# Reading a nanobody's interface with RelE

The surface this nanobody covers is a stretch of beta sheet and its neighboring loops on the mRNA interferase RelE from Chlamydiota, mixing hydrophobic and charged side chains. All structures and outcomes here are computed, so any effect on binding, however reasonable, remains a prediction.

Target sequence: MTKKYKIEFNKKCLKDLKKIPPVFRNQIQEKVGQLAGNPRLEGFKKLQGSKKIPLYRVRCGDYRIVYVVNDDVLLILILEIGHRSTIYRNF

Starting nanobody: QVQLQESGGGLVQAGGSLRLSCTTSGLTGYPYVLSWFRQAPGEEREFVGAIWENDGATDYADSVKGRFTISRDNAKNTFYLQMNSLKTEDTAVYYCAAKVYDLGRDQRISGYWGQGTQVTVSS

Here is the predicted structure of the unmutated complex.
Amino acid sequence: MTKKYKIEFNKKCLKDLKKIPPVFRNQIQEKVGQLAGNPRLEGFKKLQGSKKIPLYRVRCGDYRIVYVVNDDVLLILILEIGHRSTIYRNF
Amino acid sequence: QVQLQESGGGLVQAGGSLRLSCTTSGLTGYPYVLSWFRQAPGEEREFVGAIWENDGATDYADSVKGRFTISRDNAKNTFYLQMNSLKTEDTAVYYCAAKVYDLGRDQRISGYWGQGTQVTVSS
């Protein structure tokens, strides 16, 4: 039986999402919905020997969605959403 | 304490190749993305490319895609920027940067820059 994950966004990410043009925002929201059913849509390798919570990334066109998965409580926390041209400087 | 040190810059003729290195310390135990940026005089720093520590996935700016490649030497805590088919427009100071995700109570994201290394492409 396939588990469905709850999706939460951090507060900054919600603000950033409102700035994204509607057509791309809708595509991003659809991709995020897909994560609820399968949080590991792209191939992802857990680092050998690492004990930290793995960081996940999925692409939606030119946008990147960065998130973590908590399997214990079936939660996906979306940490960042941004265009590939700006997300790597956004810190 | 995170530290980044670039090396490998220099003078090269157009059409040539050059490999930059970024030696890292203090990143162990954190998820991070390592990026290369460049800055020509009087311009803003421009994104060149990035590699995600956890799965090795890469992104590149359109201006360098197909010419530049980011790679990692797992044994040496070192990342490389291989620059091929260099153009005079590639002349800049090149920086490595690390975006580090501290997923503790604050969900903190921190950024660190190296000092830069000069690349000059002559015609």

Numbering runs sequentially along each chain, without an antibody scheme. Mutations are always in the binder, and each round starts from the running best, initially the sequence above. A losing round is discarded.

## Round 1: W52->Q/G111->Y

W52 in CDR2 lies against the target's L55, R57, V66 and Y88, hydrogen bonding to the last, while G111 in CDR3 grazes target F91. What happens when bulk leaves one site and arrives at the other?

The variant is far inferior by the score. The pose shifts, and although Y111 rests on F91, Q52 retains only Y88. Glutamine probably cannot replace the broad indole surface.

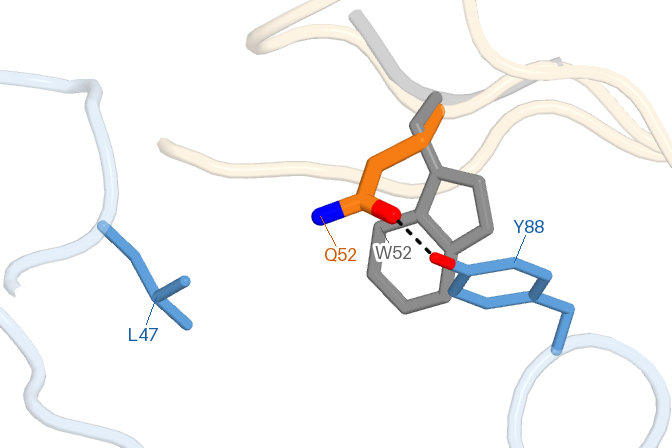
W52->Q near target L47 and Y88, with the old binder laid onto the new pose, the old side chain gray, the new orange and target residues blue. In every panel, a dashed line is a polar contact in that particular model; the discussion ignores those that don't recur across predictions.

## Round 2: W52->F/E53->R

W52 spans target L55, R57, V66 and Y88, and its neighbor E53 brushes target L47 and K52. How does a smaller aromatic fare alongside a charge reversal?

Binding becomes much less likely, by the model. F52 touches target L55, Y56 and R57 but loses V66 and Y88, and R53 contributes little contact. Phenylalanine lacks tryptophan's reach and hydrogen-bond donor, a plausible cause.

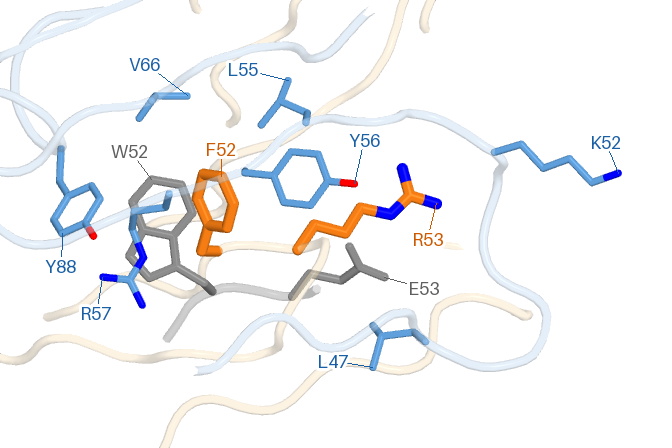
W52->F/E53->R with target K52, L55, R57, V66 and Y88.

## Round 3: A50->T/Y101->Q

A50 in CDR2 meets target Y88. Y101 in CDR3 covers target L55, V66, L79 and E80, hydrogen bonding to the glutamate. What do polar replacements do here?

They are expected to reduce affinity sharply, and no reliable pose emerges. Removing a ring from a hydrophobic patch may be responsible, as may crowding Y88.

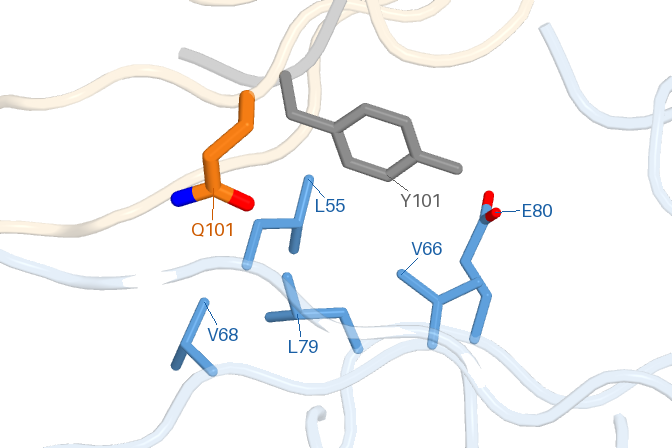
Y101->Q with target L55, V66, L79 and E80.

## Round 4: G29->Q/A57->Q/K99->V

G29 in CDR1 and A57 in CDR2 skim target K52 and R57, respectively. K99 in CDR3 forms a salt bridge with target E80, hydrogen bonds to the I87 and N90 backbone, and touches F91. How does this trio fare?

By the score, it is far inferior. The glutamines stay peripheral and V99 meets only target Y88. New CDR1 backbone bonds to K52 apparently cannot replace the lysine's polar network.

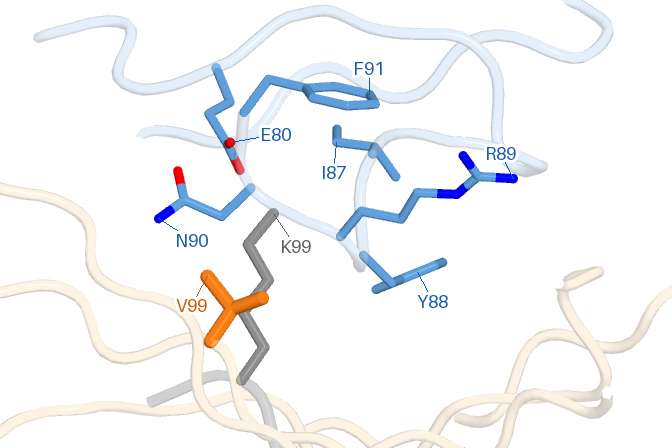
K99->V with target E80, I87, Y88, N90 and F91.

## Round 5: Y30->W/T58->E/L103->W

Y30 in CDR1 grazes target K52, T58 in CDR2 makes a backbone hydrogen bond with target R59, and L103 in CDR3 rests on target L79. What comes of enlarging them all?

The design is less likely to bind, by the model. W30 reaches target Q48 and W103 moves to S50 and I53, but E58 has no stable partner, and binder N54 loses its bond to target L55. The larger rings may disturb the fit.

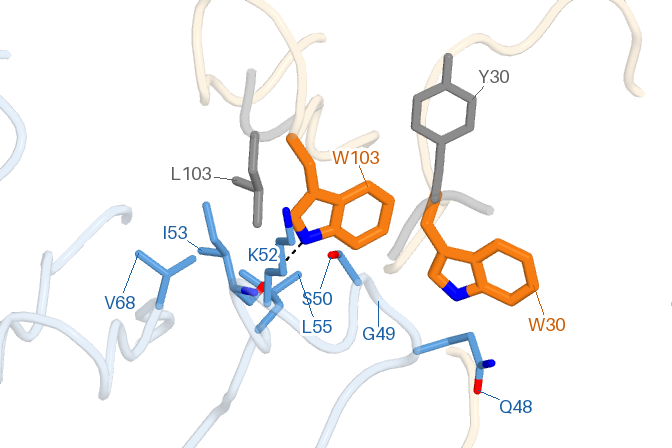
L103->W/Y30->W with target Q48, S50, K52 and I53.

## Round 6: E53->Y/N54->L

E53 skims target L47 and K52. N54 in CDR2 touches target F44 and hydrogen bonds to the L55 backbone. How does a more hydrophobic loop behave?

Expected affinity falls steeply, and the complex has no dependable pose. Leucine's side chain cannot make that hydrogen bond, though the tyrosine could also be at fault.

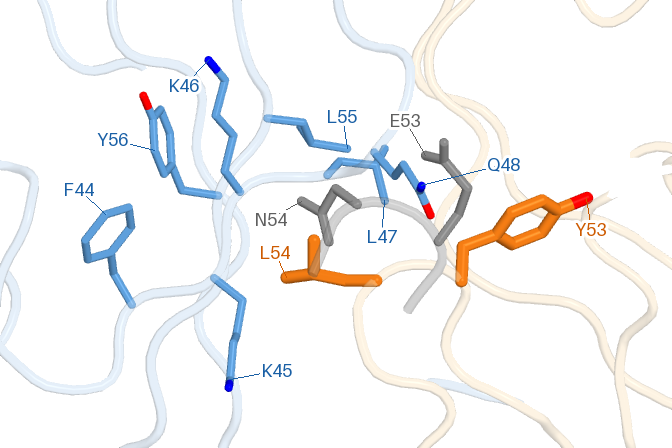
N54->L/E53->Y with target F44, L47 and L55.

## Round 7: G29->D/N54->S

G29 only brushes target K52, while N54 contacts target F44 and the L55 backbone. What do an acid and a shorter polar side chain bring?

This pair is superior by the score and becomes the running best. S54 keeps the backbone bond and nestles against target P54, while D29 remains marginal. Binder D59 gains a salt bridge to target R84, and binder Y32 and L103 reach target K52 and V68. Serine may let the loop settle better, but neither mutation is tested alone.

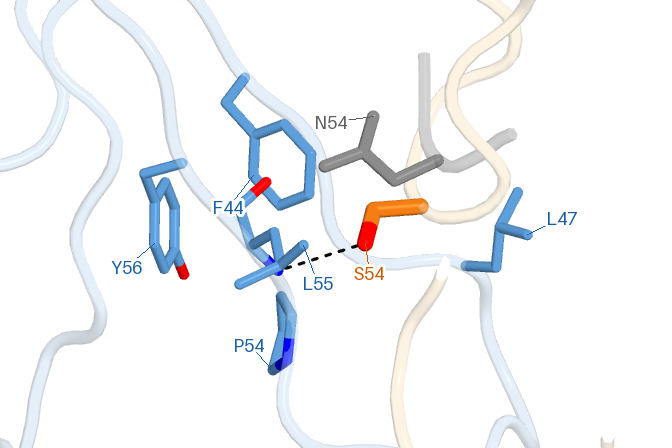
N54->S with target F44, P54 and L55.

## Round 8: D59->E/Y112->L

D59 in CDR2 pairs with target R64 and R84, and both touches and hydrogen bonds to Y88. Y112 in CDR3 grazes target F91. What follows from a longer acid and one ring fewer?

The change is expected to reduce affinity. E59 keeps the same partners and L112 stays peripheral, but contacts with target K52 go, as does binder D55's salt bridge to target R57. The longer acid may nudge CDR2, although the local contacts do not explain the decline.

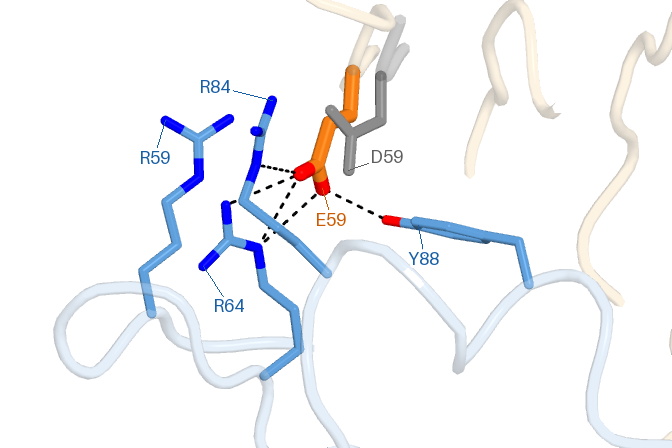
D59->E with target R59, R64, R84 and Y88.

## Round 9: P31->N/L103->M/S110->Y

P31 in CDR1 sits on target L55, L103 covers target I53, V68 and L79, and S110 in CDR3 skims target F91. Which way does this combination move the design?

It is about level by the score, so the running best stays. N31 keeps L55, M103 keeps V68 and L79, and Y110 remains marginal. Contacts around target K52 are exchanged, perhaps evenly.

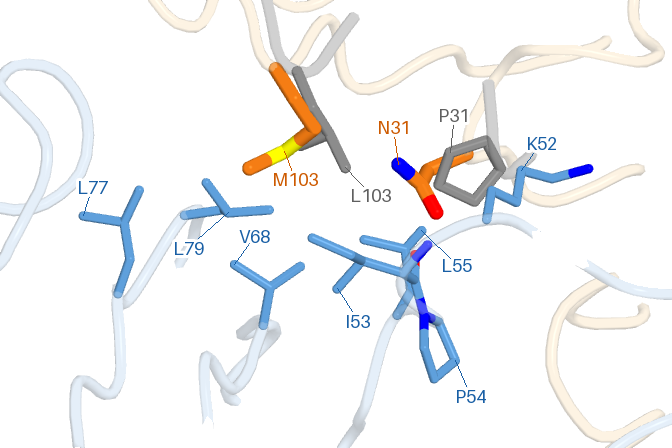
L103->M/P31->N with target I53, L55, V68 and L79.

## Round 10: P31->N/T58->D/S110->Y

P31 touches target L55, T58 now lacks a stable partner, and S110 brushes target F91. What if the mutation at 58 takes the place of the one at 103?

Binding is less likely, by the model. N31 adds a hydrogen bond to the target's I53 backbone, but D58 finds no partner, and binder Y32 and E53 leave target K52. In this pose, the added charge seems to earn nothing.

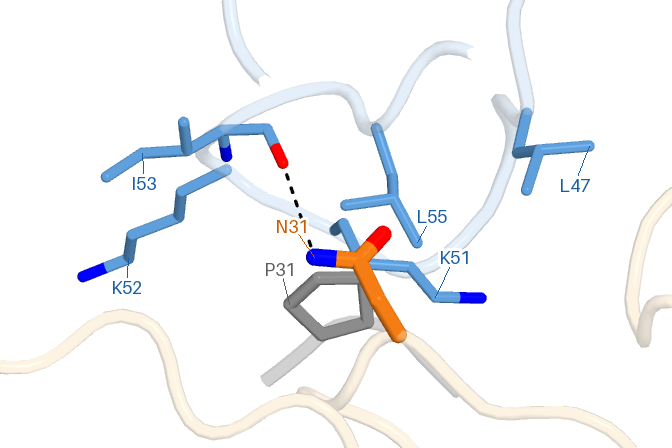
P31->N with target K52, I53 and L55.

## Round 11: P31->K/S54->D/D59->P

P31 and S54 both contact target L55, and D59 engages target R64, R84 and Y88. What happens when the charges are rearranged?

The result is far inferior by the score, with no trustworthy pose. Proline removes the acid and constrains the backbone, a likely cost, though the other mutations may contribute.

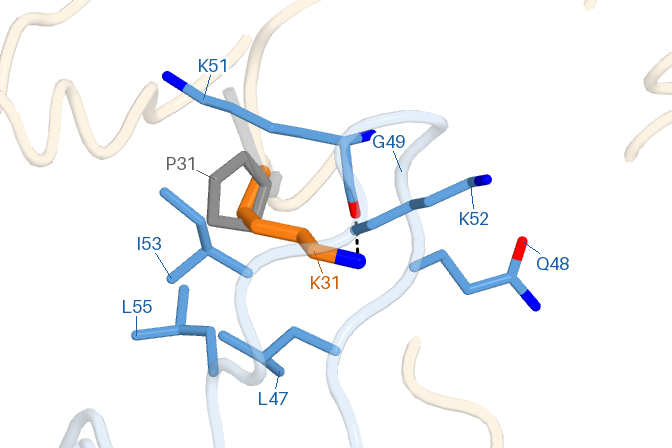
P31->K with target L47, K52, I53 and L55.

## Round 12: S54->T/D59->S

S54 meets target P54 and the L55 backbone, while D59 sits by target R64, R84 and Y88. How do small hydroxyl side chains do at both sites?

A large loss of affinity is expected, and the model settles on no pose. Serine cannot form the salt bridges, and threonine's branch may fit poorly at 54.

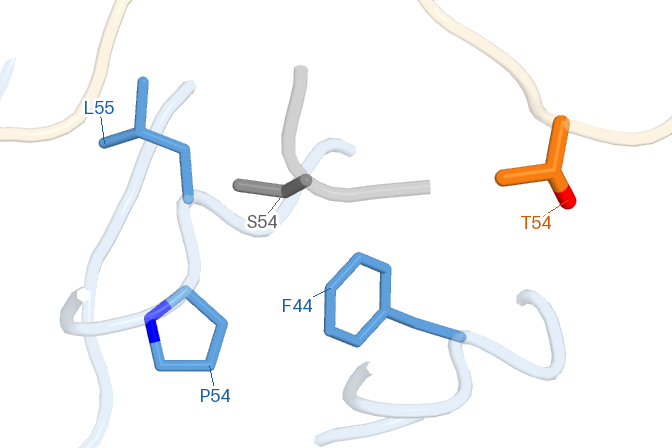
S54->T near target F44, P54 and L55, with the variant laid onto the earlier design's pose.

## Round 13: D29->W/D59->K

D29 grazes target K52, and D59 pairs with target R64 and R84. What is the effect of replacing both acids?

By the model, this variant is much less likely to bind, and its placement is unresolved. A lysine facing arginines would presumably be repelled.

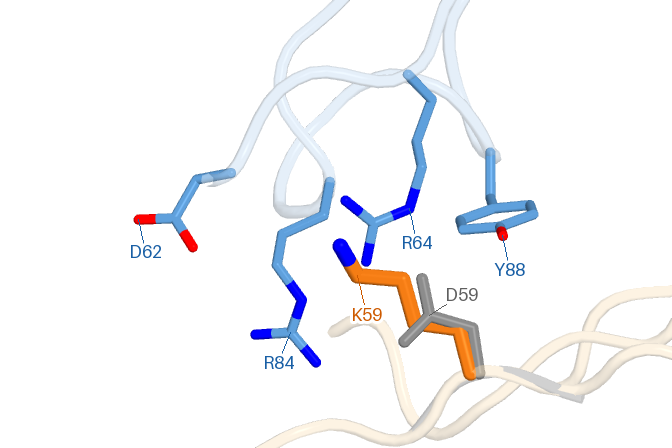
D59->K near target R64, R84 and Y88, with the variant laid onto the earlier design's pose.

## Round 14: Y30->H/D59->T

Y30 skims target K52, while D59 holds target R64, R84 and Y88. Where does a neutral residue at 59 lead when paired with histidine at 30?

It leads to a design far inferior by the score, again without a reliable pose. Every variant lacking an acid at 59 shares this fate, which implicates the charge even though each carries other mutations.

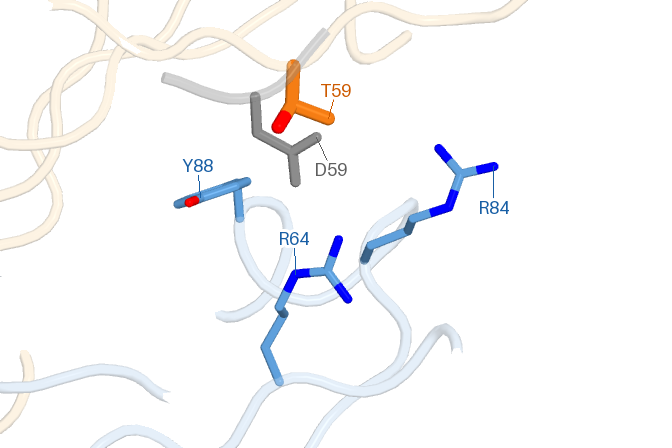
D59->T with target R64, R84 and Y88.

## Round 15: D29->T/L103->W

D29 brushes target K52, and L103 lies across target I53, V68 and L79. How does tryptophan at 103 fare in this company?

The pair is expected to reduce affinity. T29 has no lasting contact, W103 keeps I53 and V68 but loses L79, and the pose shifts, taking binder P31 and W52 off target L55. As in round 5, the indole may be too bulky.

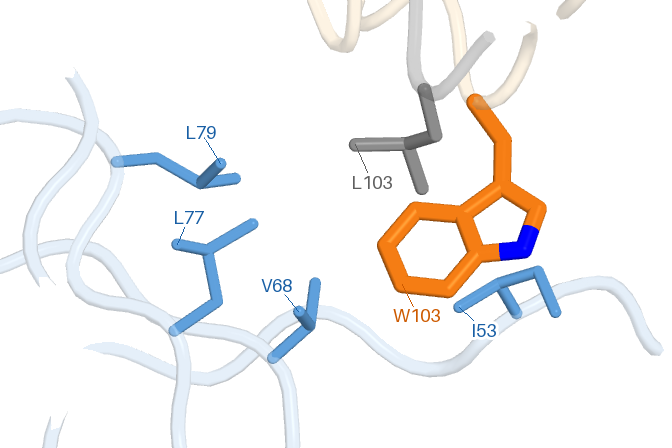
L103->W with target I53, V68 and L79.

## Round 16: A50->L/S54->Y

A50 touches target Y88, and S54 contacts target P54 and the L55 backbone. What does more bulk in CDR2 do?

It makes binding much less likely, by the model. L50 still meets Y88, and Y54 spreads over target L47, P54 and L55. Yet the bond to the L55 backbone goes, along with hydrogen bonds from binder W52, Y60 and K99 to target Y88, R84 and N90, respectively. The bulk probably displaces these polar partners.

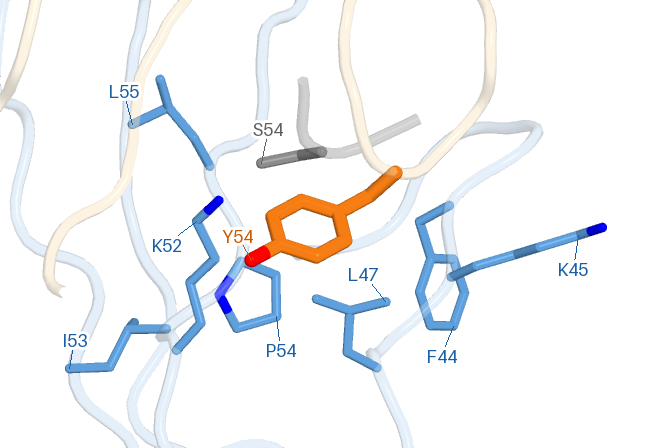
S54->Y with target L47, P54 and L55.

## Round 17: E53->D/Q107->I

E53 now lies against target K52, and Q107 in CDR3 against target L77. What about a shorter acid and a hydrophobic branch?

Together they are expected to enhance affinity, and both enter the running best. D53 forms a salt bridge with K52, I107 meets target N10 and L79, and binder W113 gains target R89. Better charge pairing, better hydrophobic contact or both could explain it.

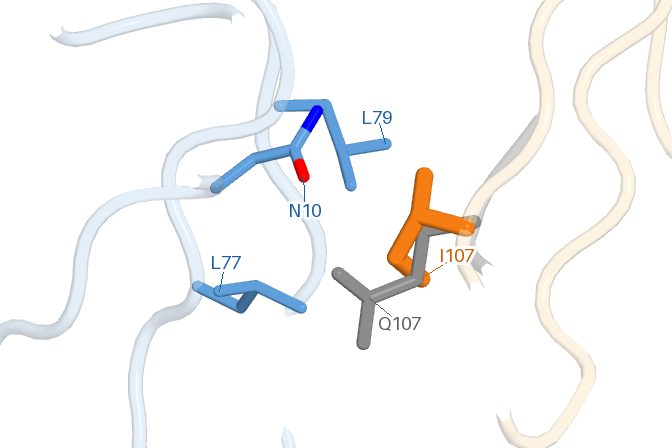
Q107->I with target N10, L77 and L79.

## Round 18: L27->S/D55->L

L27 in CDR1 has no stable target contact, and D55 in CDR2 rests on target F44. What happens when a leucine leaves one loop and appears in the other?

The variant is far inferior by the score. S27 stays uninvolved and L55 of the binder meets target K46, L47 and Q48, but binder D53 loses its salt bridge and S54 its backbone bond. CDR2 seems to be pulled out of position.

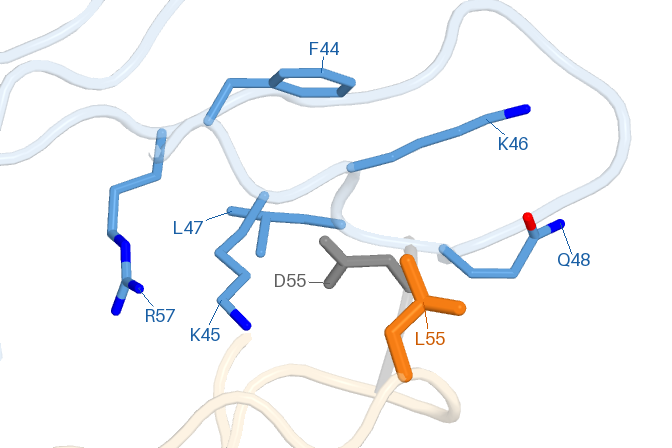
D55->L with target F44, K46, L47 and Q48.

## Round 19: P31->N/T58->D/L103->M

P31 touches target L55, T58 has no regular partner, and L103 contacts target I53 and L79. How do these familiar mutations behave together on the present background?

The design is more likely to bind, by the model, and becomes the running best. The pose shifts, and N31 hydrogen bonds to the target's Q48 and S50 backbone, with the backbones of binder Y30 and Y32 joining in. D58 forms salt bridges with target R57 and R59, and M103 spans target I53, L55 and L79. Binder D53 trades target K52 for K45. Rounds 9 and 10 bring no gain from subsets of these mutations, so the benefit probably depends on the combination or its background.

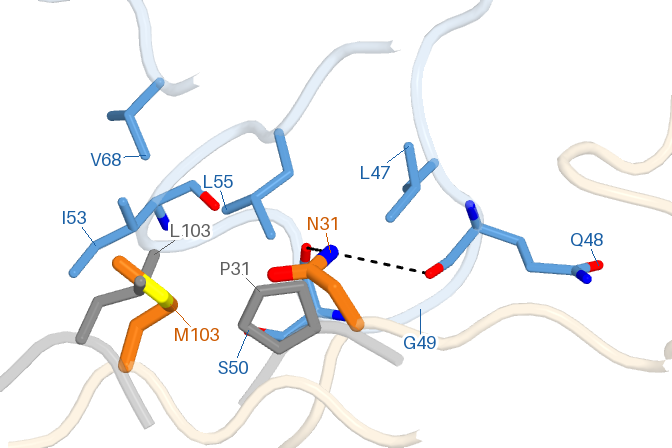
P31->N/L103->M with target Q48, S50, I53 and L55.

## What the target wants

The overall best carries G29->D/P31->N/E53->D/N54->S/T58->D/L103->M/Q107->I. It is far superior to the start by the score, and its interface is predicted with confidence.

Final nanobody: QVQLQESGGGLVQAGGSLRLSCTTSGLTDYNYVLSWFRQAPGEEREFVGAIWDSDGADDYADSVKGRFTISRDNAKNTFYLQMNSLKTEDTAVYYCAAKVYDMGRDIRISGYWGQGTQVTVSS

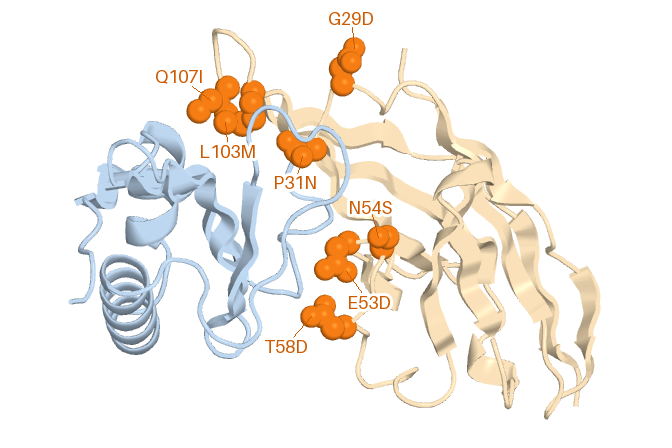
The whole final complex, with the target pale blue, the binder pale orange and side chains that differ from the start as orange spheres.

The predictions favor a binder that surrounds target Y88 with V33, F37, F47, a small A50 and the large, hydrogen-bonding W52. They favor an acid at binder 59, preferably aspartate, facing target R64 and R84. In the final pose, aspartates at 53 and 58 also answer target K45, R57 and R59, while binder K99 pairs with target E80.

The target's hydrophobic patch around L55, V66 and L79 suits an aromatic at binder 101, leucine or methionine at 103, and isoleucine at 107. Its Q48 to S50 loop offers backbone hydrogen bonds to CDR1, including an asparagine at 31. At binder 54, serine appears in the best designs.

The model disfavors variants that remove the charge at 59 or 99, shrink W52 or Y101, enlarge 50 or 54, or put tryptophan at 103 or leucine at 55. Because mutations always arrive in groups, these preferences are inferences, and added contact seems to help only when the existing polar network survives.